The surface this binder covers on its target, a LysM domain-containing protein from Mycobacteriales, is a patch of helices and loops where aromatic side chains lie among acidic and polar ones. The binder is a helical miniprotein of 68 residues. All structures and binding effects described here are computed, not measured.

Target sequence: MPPTEYQVVSGDTLWGLAERFYGDGSLSAVISAINHLADPDQIDVGQELLIPYVTFRHQVRVEDGKESLAQQFYGDPSLLEIIPIANHAAQRDLVVGEWLLIPDLANAHGHQVVSGETWEVLAERWYGEFGLWPIIAIANHMENQDPPVGQAIIHPRLNWRHTVVAGDTLWQLAANYYGDPGDEERTKTMVEMVAAANHIQDPDQLQVGQVLFFPSFD

Starting binder: MSDPAVARRALERIRRLLREGRKEELRRMIEEFRREYERTTDPVARRRLNMLIDVAFFAIRVLERREQ

Predicted complex (target, then binder):
């Protein structure tokens, strides 16, 4: 379970924490942005850090396959389609060296299904992409049915994402996603965090079709 | 496919074809999506078409498991 509050211990670095919690040490800037760290190399034992949820990254190794990754991350090779669907790799082999997003089933919440919810509505709400709905159905072993009104289902964790369209700015997207648009200092912090999560050096230079992932605090 | 409502209706059709077991119609949808992908340069439309192709293949795999 990735903690939202973490106490620094001897030997910690932001790179090491990003590697541990996100699978990619280069995402350390997410942690430094949200914690307002002027010097990211200076964290002290006992310091409390907020660690937002960022979808775990895994770099494909030569021995990896779709089934073995499902075994590794989920303990269940029958879930082999989840990772490929999350990465638009369902119809191709994994490529050694590519980075994969790993949906988190271990820290998933329960969700009580209400009338009117389809798998697509849930995927749009939870992930910003209604085509990701098979992830939910597979994780719940419900590929052959609609969401069961009145029953609890697993909500697989995967960061919300947005495909950039003309006119988008990172500021407006962050203000809308994180709320409180009148708090400019908070929005500035969220922009810095989102830029770090997406490897954006110039927040004013979004490209149409670019996909942005939004770290969360749940 | 630049209009998100069009993509949503295509997904709803894929789900209906899955429920009804109409595997050959799913295959035809994939071929139509592939042809549209080759014709368009809009990156948003191309992303949505790839997503639809993935979901339609998933639906076909579900139907093939039912036949075993």
């Amino acid at each position: 379970m990735p903690p939202t509050e973490y106490q620094v211990v001897s030997g910690d670095t932001l790179w090491g924490l990003a590697e541990r919690f996100y699978g990619d040490g280069s995402l350390s800037a997410v942690i430094s942005a949200i914690n307002h760290l002027a010097d990211p190399d200076q964290i002290d034992v006992g310091q409390e850090l907020l660690i937002p949820y960022v979808t775990f990254r895994h770099q494909v190794r030569v021995e990896d396959g779709k089934e073995s990754l499902a075994q590794q991350f989920y303990g269940d090779p029958s879930l082999l389609e989840i990772i490929p669907i999350a990465n638009h790799a369902a119809q191709r082999d994994l490529v050694v060296g590519e980075w994969l997003l790993i949906p988190d089933l271990a820290n998933a919440h329960g969700h009580q299904v209400v009338s009117g919810e389809t798998w697509e509505v849930l995927a749009e709400r939870w992930y910003g992409e209604f085509g990701l709905w098979p992830i939910i159905a597979i994780a719940n072993h419900m590929e052959n049915q609609d969401p069961p009104v009145g029953q609890a289902i697993i909500h697989p964790r995967l960061n919300w994402r947005h495909t950039v369209v003309a006119g988008d700015t990172l500021w407006q997207l962050a203000a809308n996603y994180y709320g409180d648009p009148g708090d400019e200092e908070r929005t500035k912090t969220m922009v810095e965090m989102v830029a770090a999560a997406n490897h954006i050096q110039d927040p004013d230079q979004l490209q149409v079709g670019q996909v942005l992932f939004f770290p969360s605090f749940d | 496919m630049s209009d998100p409502a069009v993509a949503r209706r295509a997904l709803e059709r894929i789900r209906r074809l899955l429920r009804e077991g109409r595997k050959e119609e799913l295959r035809r949808m994939i071929e139509e999506f592939r042809r549209e992908y080759e014709r368009t340069t809009d990156p948003v439309a191309r992303r949505r078409l790839n997503m639809l192709i993935d979901v339609a293949f998933f639906a076909i795999r579900v139907l093939e498991r039912r036949e075993q």

Initially, binder helix 1 lies against target E120, F130 and W133, while helix 3 stretches from target V208 across G131 and P134 to N144. Below, residues numbered up to 68 belong to the binder and higher ones to the target. Each candidate is compared with the parent sequence, the best design so far.

## Candidate 1

Problem: What does L11R/M51S, in helices 1 and 3, do to binding?

Solution: It is predicted to be strongly deleterious. L11 rests against target E120, F130 and W133, and M51 against F130 and G131. The edited binder cannot be placed reliably, so neither edit can be singled out.

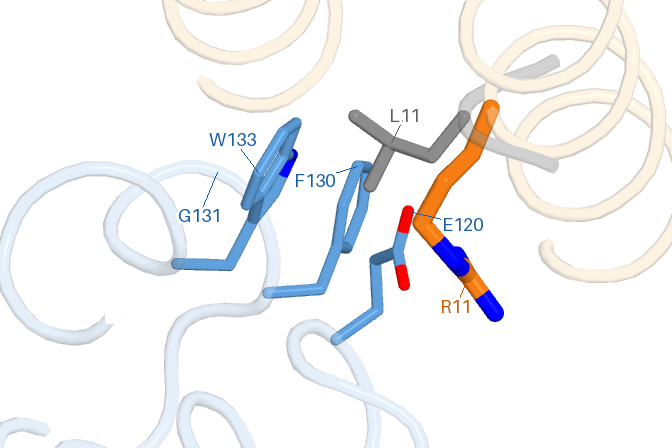
Binder edit L11R near target E120, F130 and W133, with the old side chain gray, the new one orange and target residues blue. Dashes in these pictures mark polar contacts in a single prediction; the text goes by what most predictions agree on, which may be fewer bonds.

## Candidate 2

Problem: How does R15F/R66K, in helices 1 and 3, rank?

Solution: It ranks lower. F15 lies against target W119 and W133 but gives up arginine's salt bridges to E120 and D146. K66 touches N144 without the former hydrogen bond. The aromatic contact may not repay these polar losses.

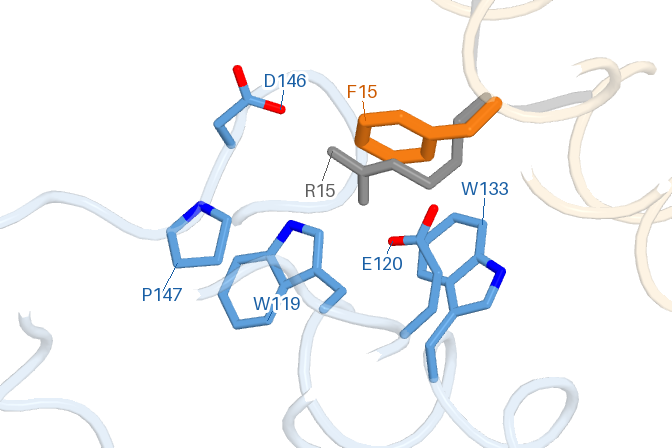
Binder edit R15F near target W119, E120, W133 and D146.

## Candidate 3

Problem: What happens with L11R alone?

Solution: Predicted binding is far weaker. Leucine's contacts with target E120, F130 and W133 give way to an uncertain placement, even with M51 intact. A long, positive side chain probably fits poorly here, despite the acidic E120 nearby.

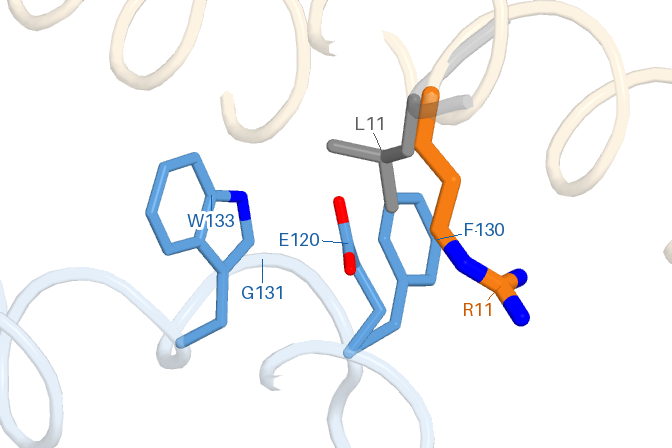
Binder edit L11R beside target E120, F130, G131 and W133.

## Candidate 4

Problem: How does R19M/V55M, in helices 1 and 3, fare?

Solution: It is computed to be unfavorable. Position 19 trades a glancing contact with target D146 for packing against N144. M55 keeps G131 but exchanges W133 for P134, and binder P43 leaves G209. Compact valine may fit better beside the tryptophan, though neither edit is isolated.

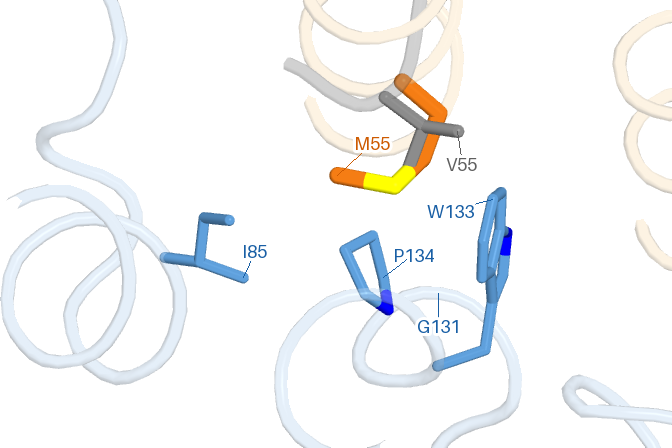
Binder edit V55M near target G131, W133 and P134.

## Candidate 5

Problem: What follows from R8A/V62I, in helices 1 and 3?

Solution: A large loss is predicted. A8 drops arginine's faint contact with target F130. I62 settles against E143, where valine only brushes E143 and N144. Binder L52 gains contact with F130, and R65 a salt bridge to E143. These contacts do not explain the loss.

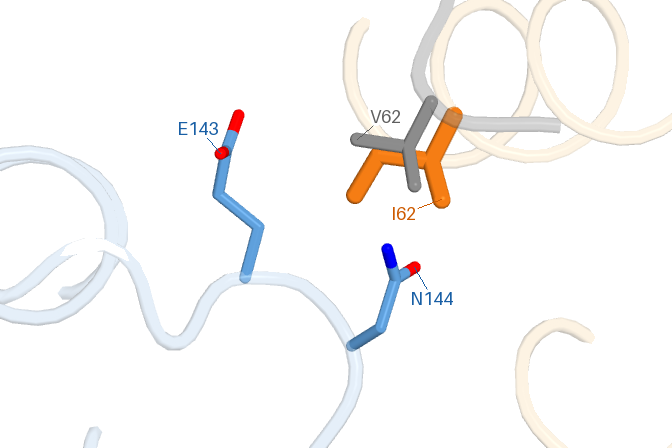
Binder edit V62I beside target E143 and N144.

## Candidate 6

Problem: Where does M51A/V62A, both in helix 3, rank?

Solution: It ranks far lower. A51 loses methionine's packing against target F130 and G131, merely grazing H88 and E129. A62 makes no lasting contact, although binder I53 gains Q91. The small alanines probably leave too much surface uncovered.

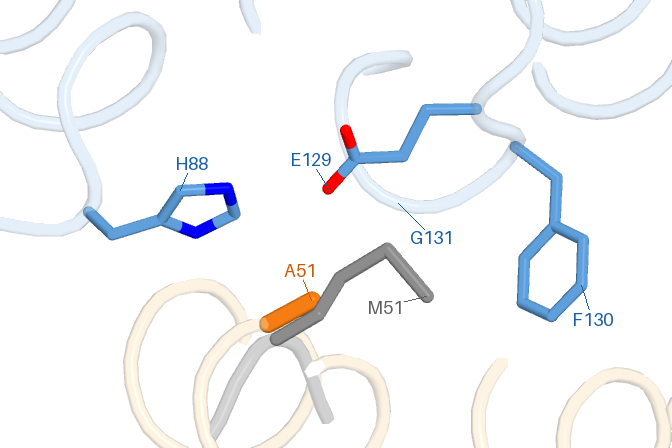
Binder edit M51A near target H88, E129, F130 and G131.

## Candidate 7

Problem: What is the effect of F58K in helix 3?

Solution: It is computed to be highly unfavorable. F58 nestles among target E81, W133, P134, I138 and E143, whereas lysine yields no dependable binding arrangement. A flexible, charged chain presumably cannot replace the ring on this partly nonpolar surface.

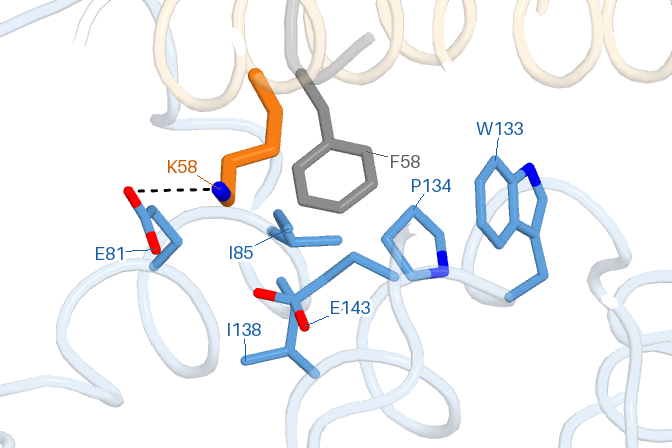
Binder edit F58K among target E81, W133, P134, I138 and E143.

## Candidate 8

Problem: How does L11K/V55F compare with the parent sequence?

Solution: Predicted binding is much weaker. L11 and V55 both touch target W133, but their replacements leave the binder's position unresolved. Lysine may share arginine's difficulty at position 11, and phenylalanine may crowd target G131.

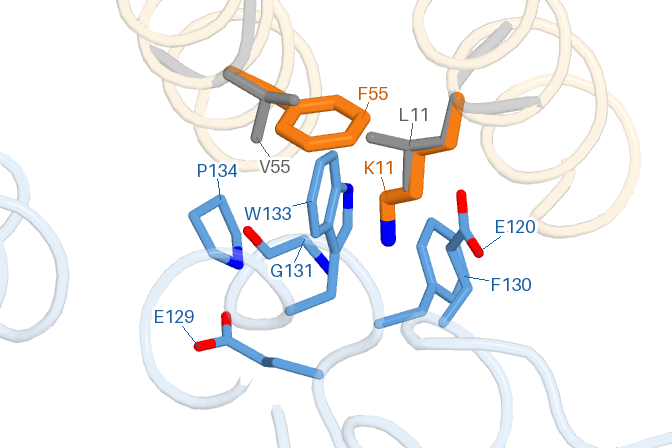
Binder edits L11K/V55F, laid onto the parent sequence's pose, near target E120, F130, G131 and W133.

## Candidate 9

Problem: What does R66Q, near the end of helix 3, do?

Solution: It is predicted to be beneficial and joins the parent sequence. Arginine's hydrogen bond to target N144 dwindles to a light touch, but binder L18 now meets N144 and R65 forms a salt bridge with E143. The benefit may therefore be indirect.

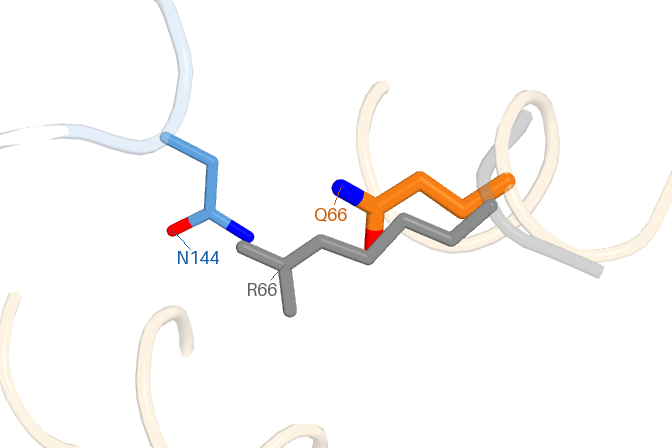
Binder edit R66Q beside target N144.

## Candidate 10

Problem: How does L18M/I30Q, in helices 1 and 2, fare?

Solution: It ranks higher, and both edits carry forward. M18 keeps target N144 and adds W133. Q30 brushes Q91, where isoleucine has no stable contact, and binder F57 gains A90. Methionine's reach and glutamine's polarity could each contribute.

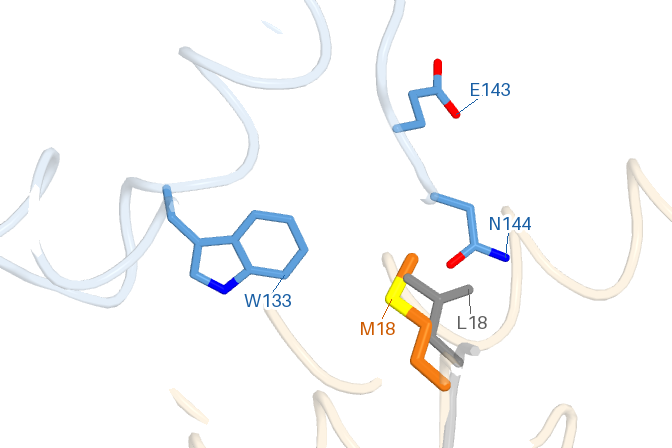
Binder edit L18M near target W133, E143 and N144.

## Candidate 11

Problem: What is the effect of I53L in helix 3?

Solution: It is predicted to be neutral and is not kept. Both isomers only skim target Q91, which suggests a peripheral position. New contacts from binder D54 to H88 and A90 bring no evident benefit.

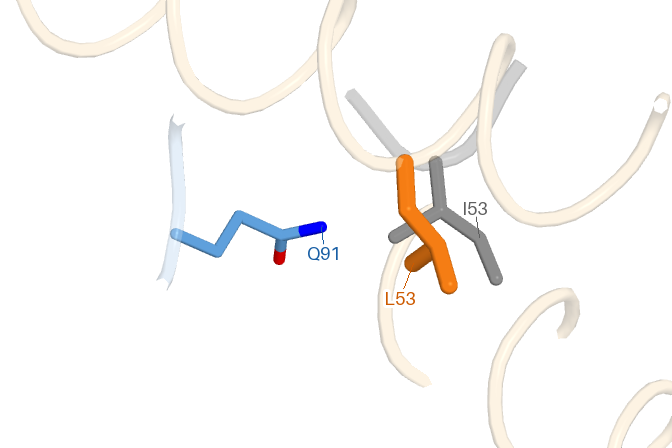
Binder edit I53L beside target Q91.

## Candidate 12

Problem: What follows from R34F/R61I, in helices 2 and 3?

Solution: The result is a predicted loss. F34 forfeits a hydrogen bond to target Q91, and I61 a salt bridge to E81. Among other shifts, binder Q30 replaces D54 in bonding to Q91, and R65 loses its bridge to E143. Reduced charge pairing is a plausible cause.

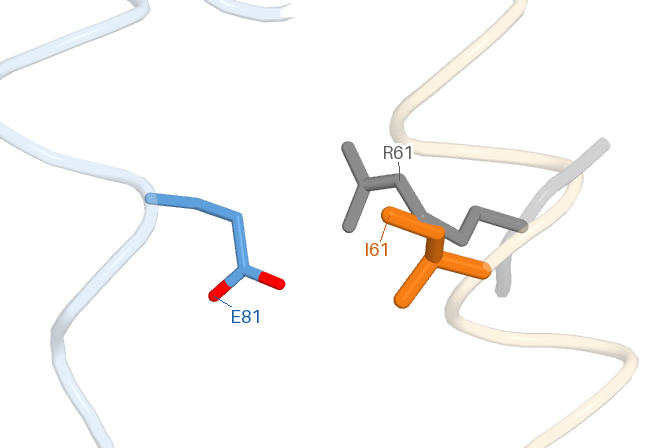
Binder edit R61I beside target E81.

## Candidate 13

Problem: How does M18L/Q66R, restoring two starting residues, rank?

Solution: It ranks far lower. L18 loses target N144 and scarcely reaches W133, while binder V62 also leaves N144. In this background, Q66 and R66 both touch and hydrogen-bond to N144, so the contacts point tentatively to the lost packing at positions 18 and 62.

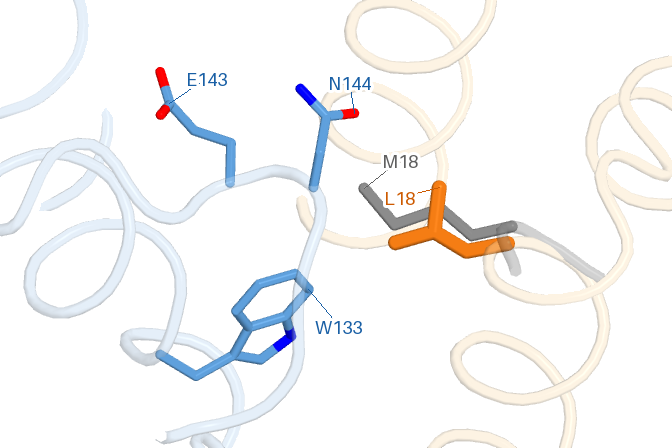
Binder edit M18L near target W133, E143 and N144.

## Candidate 14

Problem: What does L11D/R15I, both in helix 1, do to binding?

Solution: Predicted binding is stronger, and both edits enter the parent sequence. D11 stays against target F130 and hydrogen-bonds to W133. I15 retains W133 but lacks arginine's salt bridges. Binder R19 gains a hydrogen bond to N144, while M18 leaves W133. Short aspartate can accept a bond from the tryptophan's ring NH, which may help offset having both D11 and E12 near the like-charged target E120. Neither edit is tested alone.

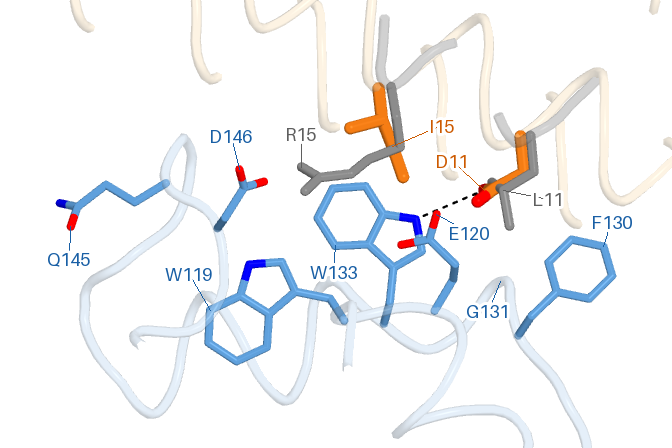
Binder edits L11D/R15I near target E120, F130, W133 and D146.

## Candidate 15

Problem: How does M18F/M51Q, in helices 1 and 3, fare?

Solution: It is predicted to be strongly deleterious. F18 trades target N144 for W133, and binder R19 also loses N144. Q51 hydrogen-bonds to E129 instead of covering F130 and G131. As with alanine at position 51, lost nonpolar packing may be part of the cost.

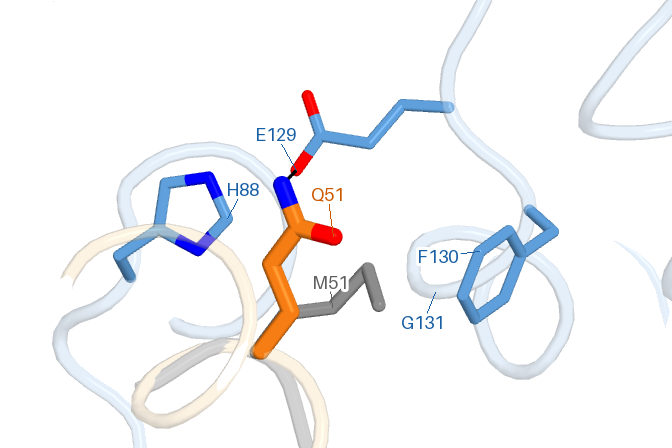
Binder edit M51Q near target E129, F130 and G131.

## Candidate 16

Problem: What happens with R34L in helix 2?

Solution: Predicted binding is about unchanged, and the parent sequence stands. Leucine loses the hydrogen bond to target Q91 and makes no persistent contact. That bond appears dispensable, hinting that R61I is the costlier edit in candidate 12.

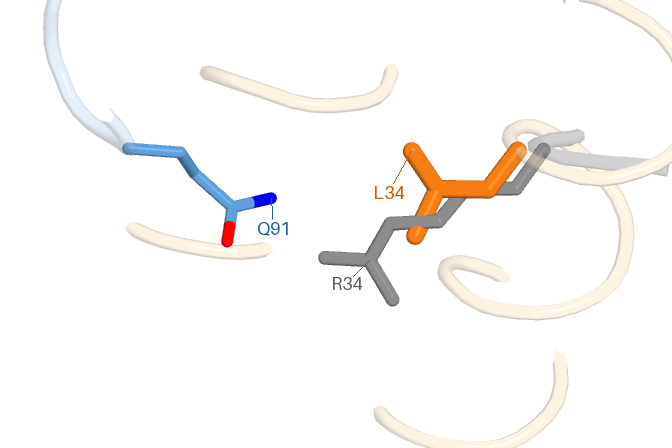
Binder edit R34L beside target Q91.

## The design and its interface

The best design carries L11D/R15I/L18M/I30Q/R66Q. It ranks far higher than the start, with a confidently predicted interface.

Final binder: MSDPAVARRADERIIRLMREGRKEELRRMQEEFRREYERTTDPVARRRLNMLIDVAFFAIRVLERQEQ

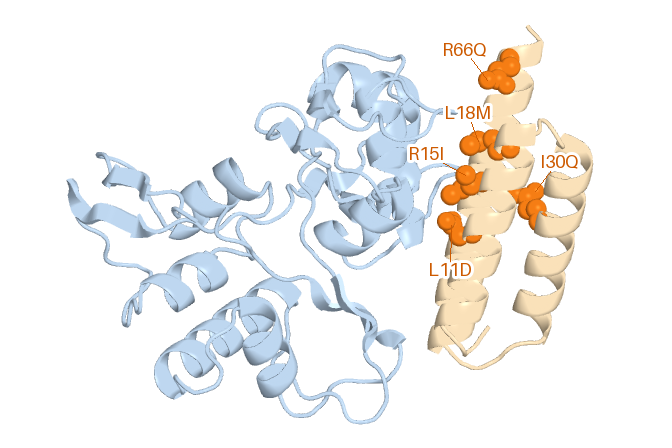
The final complex, with the target pale blue, the binder pale orange and side chains that differ from the start as orange spheres.

The predictions favor nonpolar coverage of the target surface around F130, G131, W133 and P134: aromatic F58, flexible M51 and compact V55. Of these, only F58 is tested by a single edit. On helix 1, they favor a short hydrogen-bond acceptor at position 11 paired with isoleucine at 15, both against target W133, along with methionine at 18 near N144.

Around this core, the favored design pairs binder arginines with target acids: R19 with D146, R47 with E129, R61 with E81, and R65 with E81 and E143. Glutamine is preferred at 66 and accommodated at 30, while positions 34 and 53 tolerate leucine.

The predictions argue against long, positive side chains at 11 and lysine at 58, however inviting the nearby acids look. Less certainly, because the evidence comes from paired edits, they also disfavor small or polar residues at 51, larger ones at 55, and removing the charge at 61.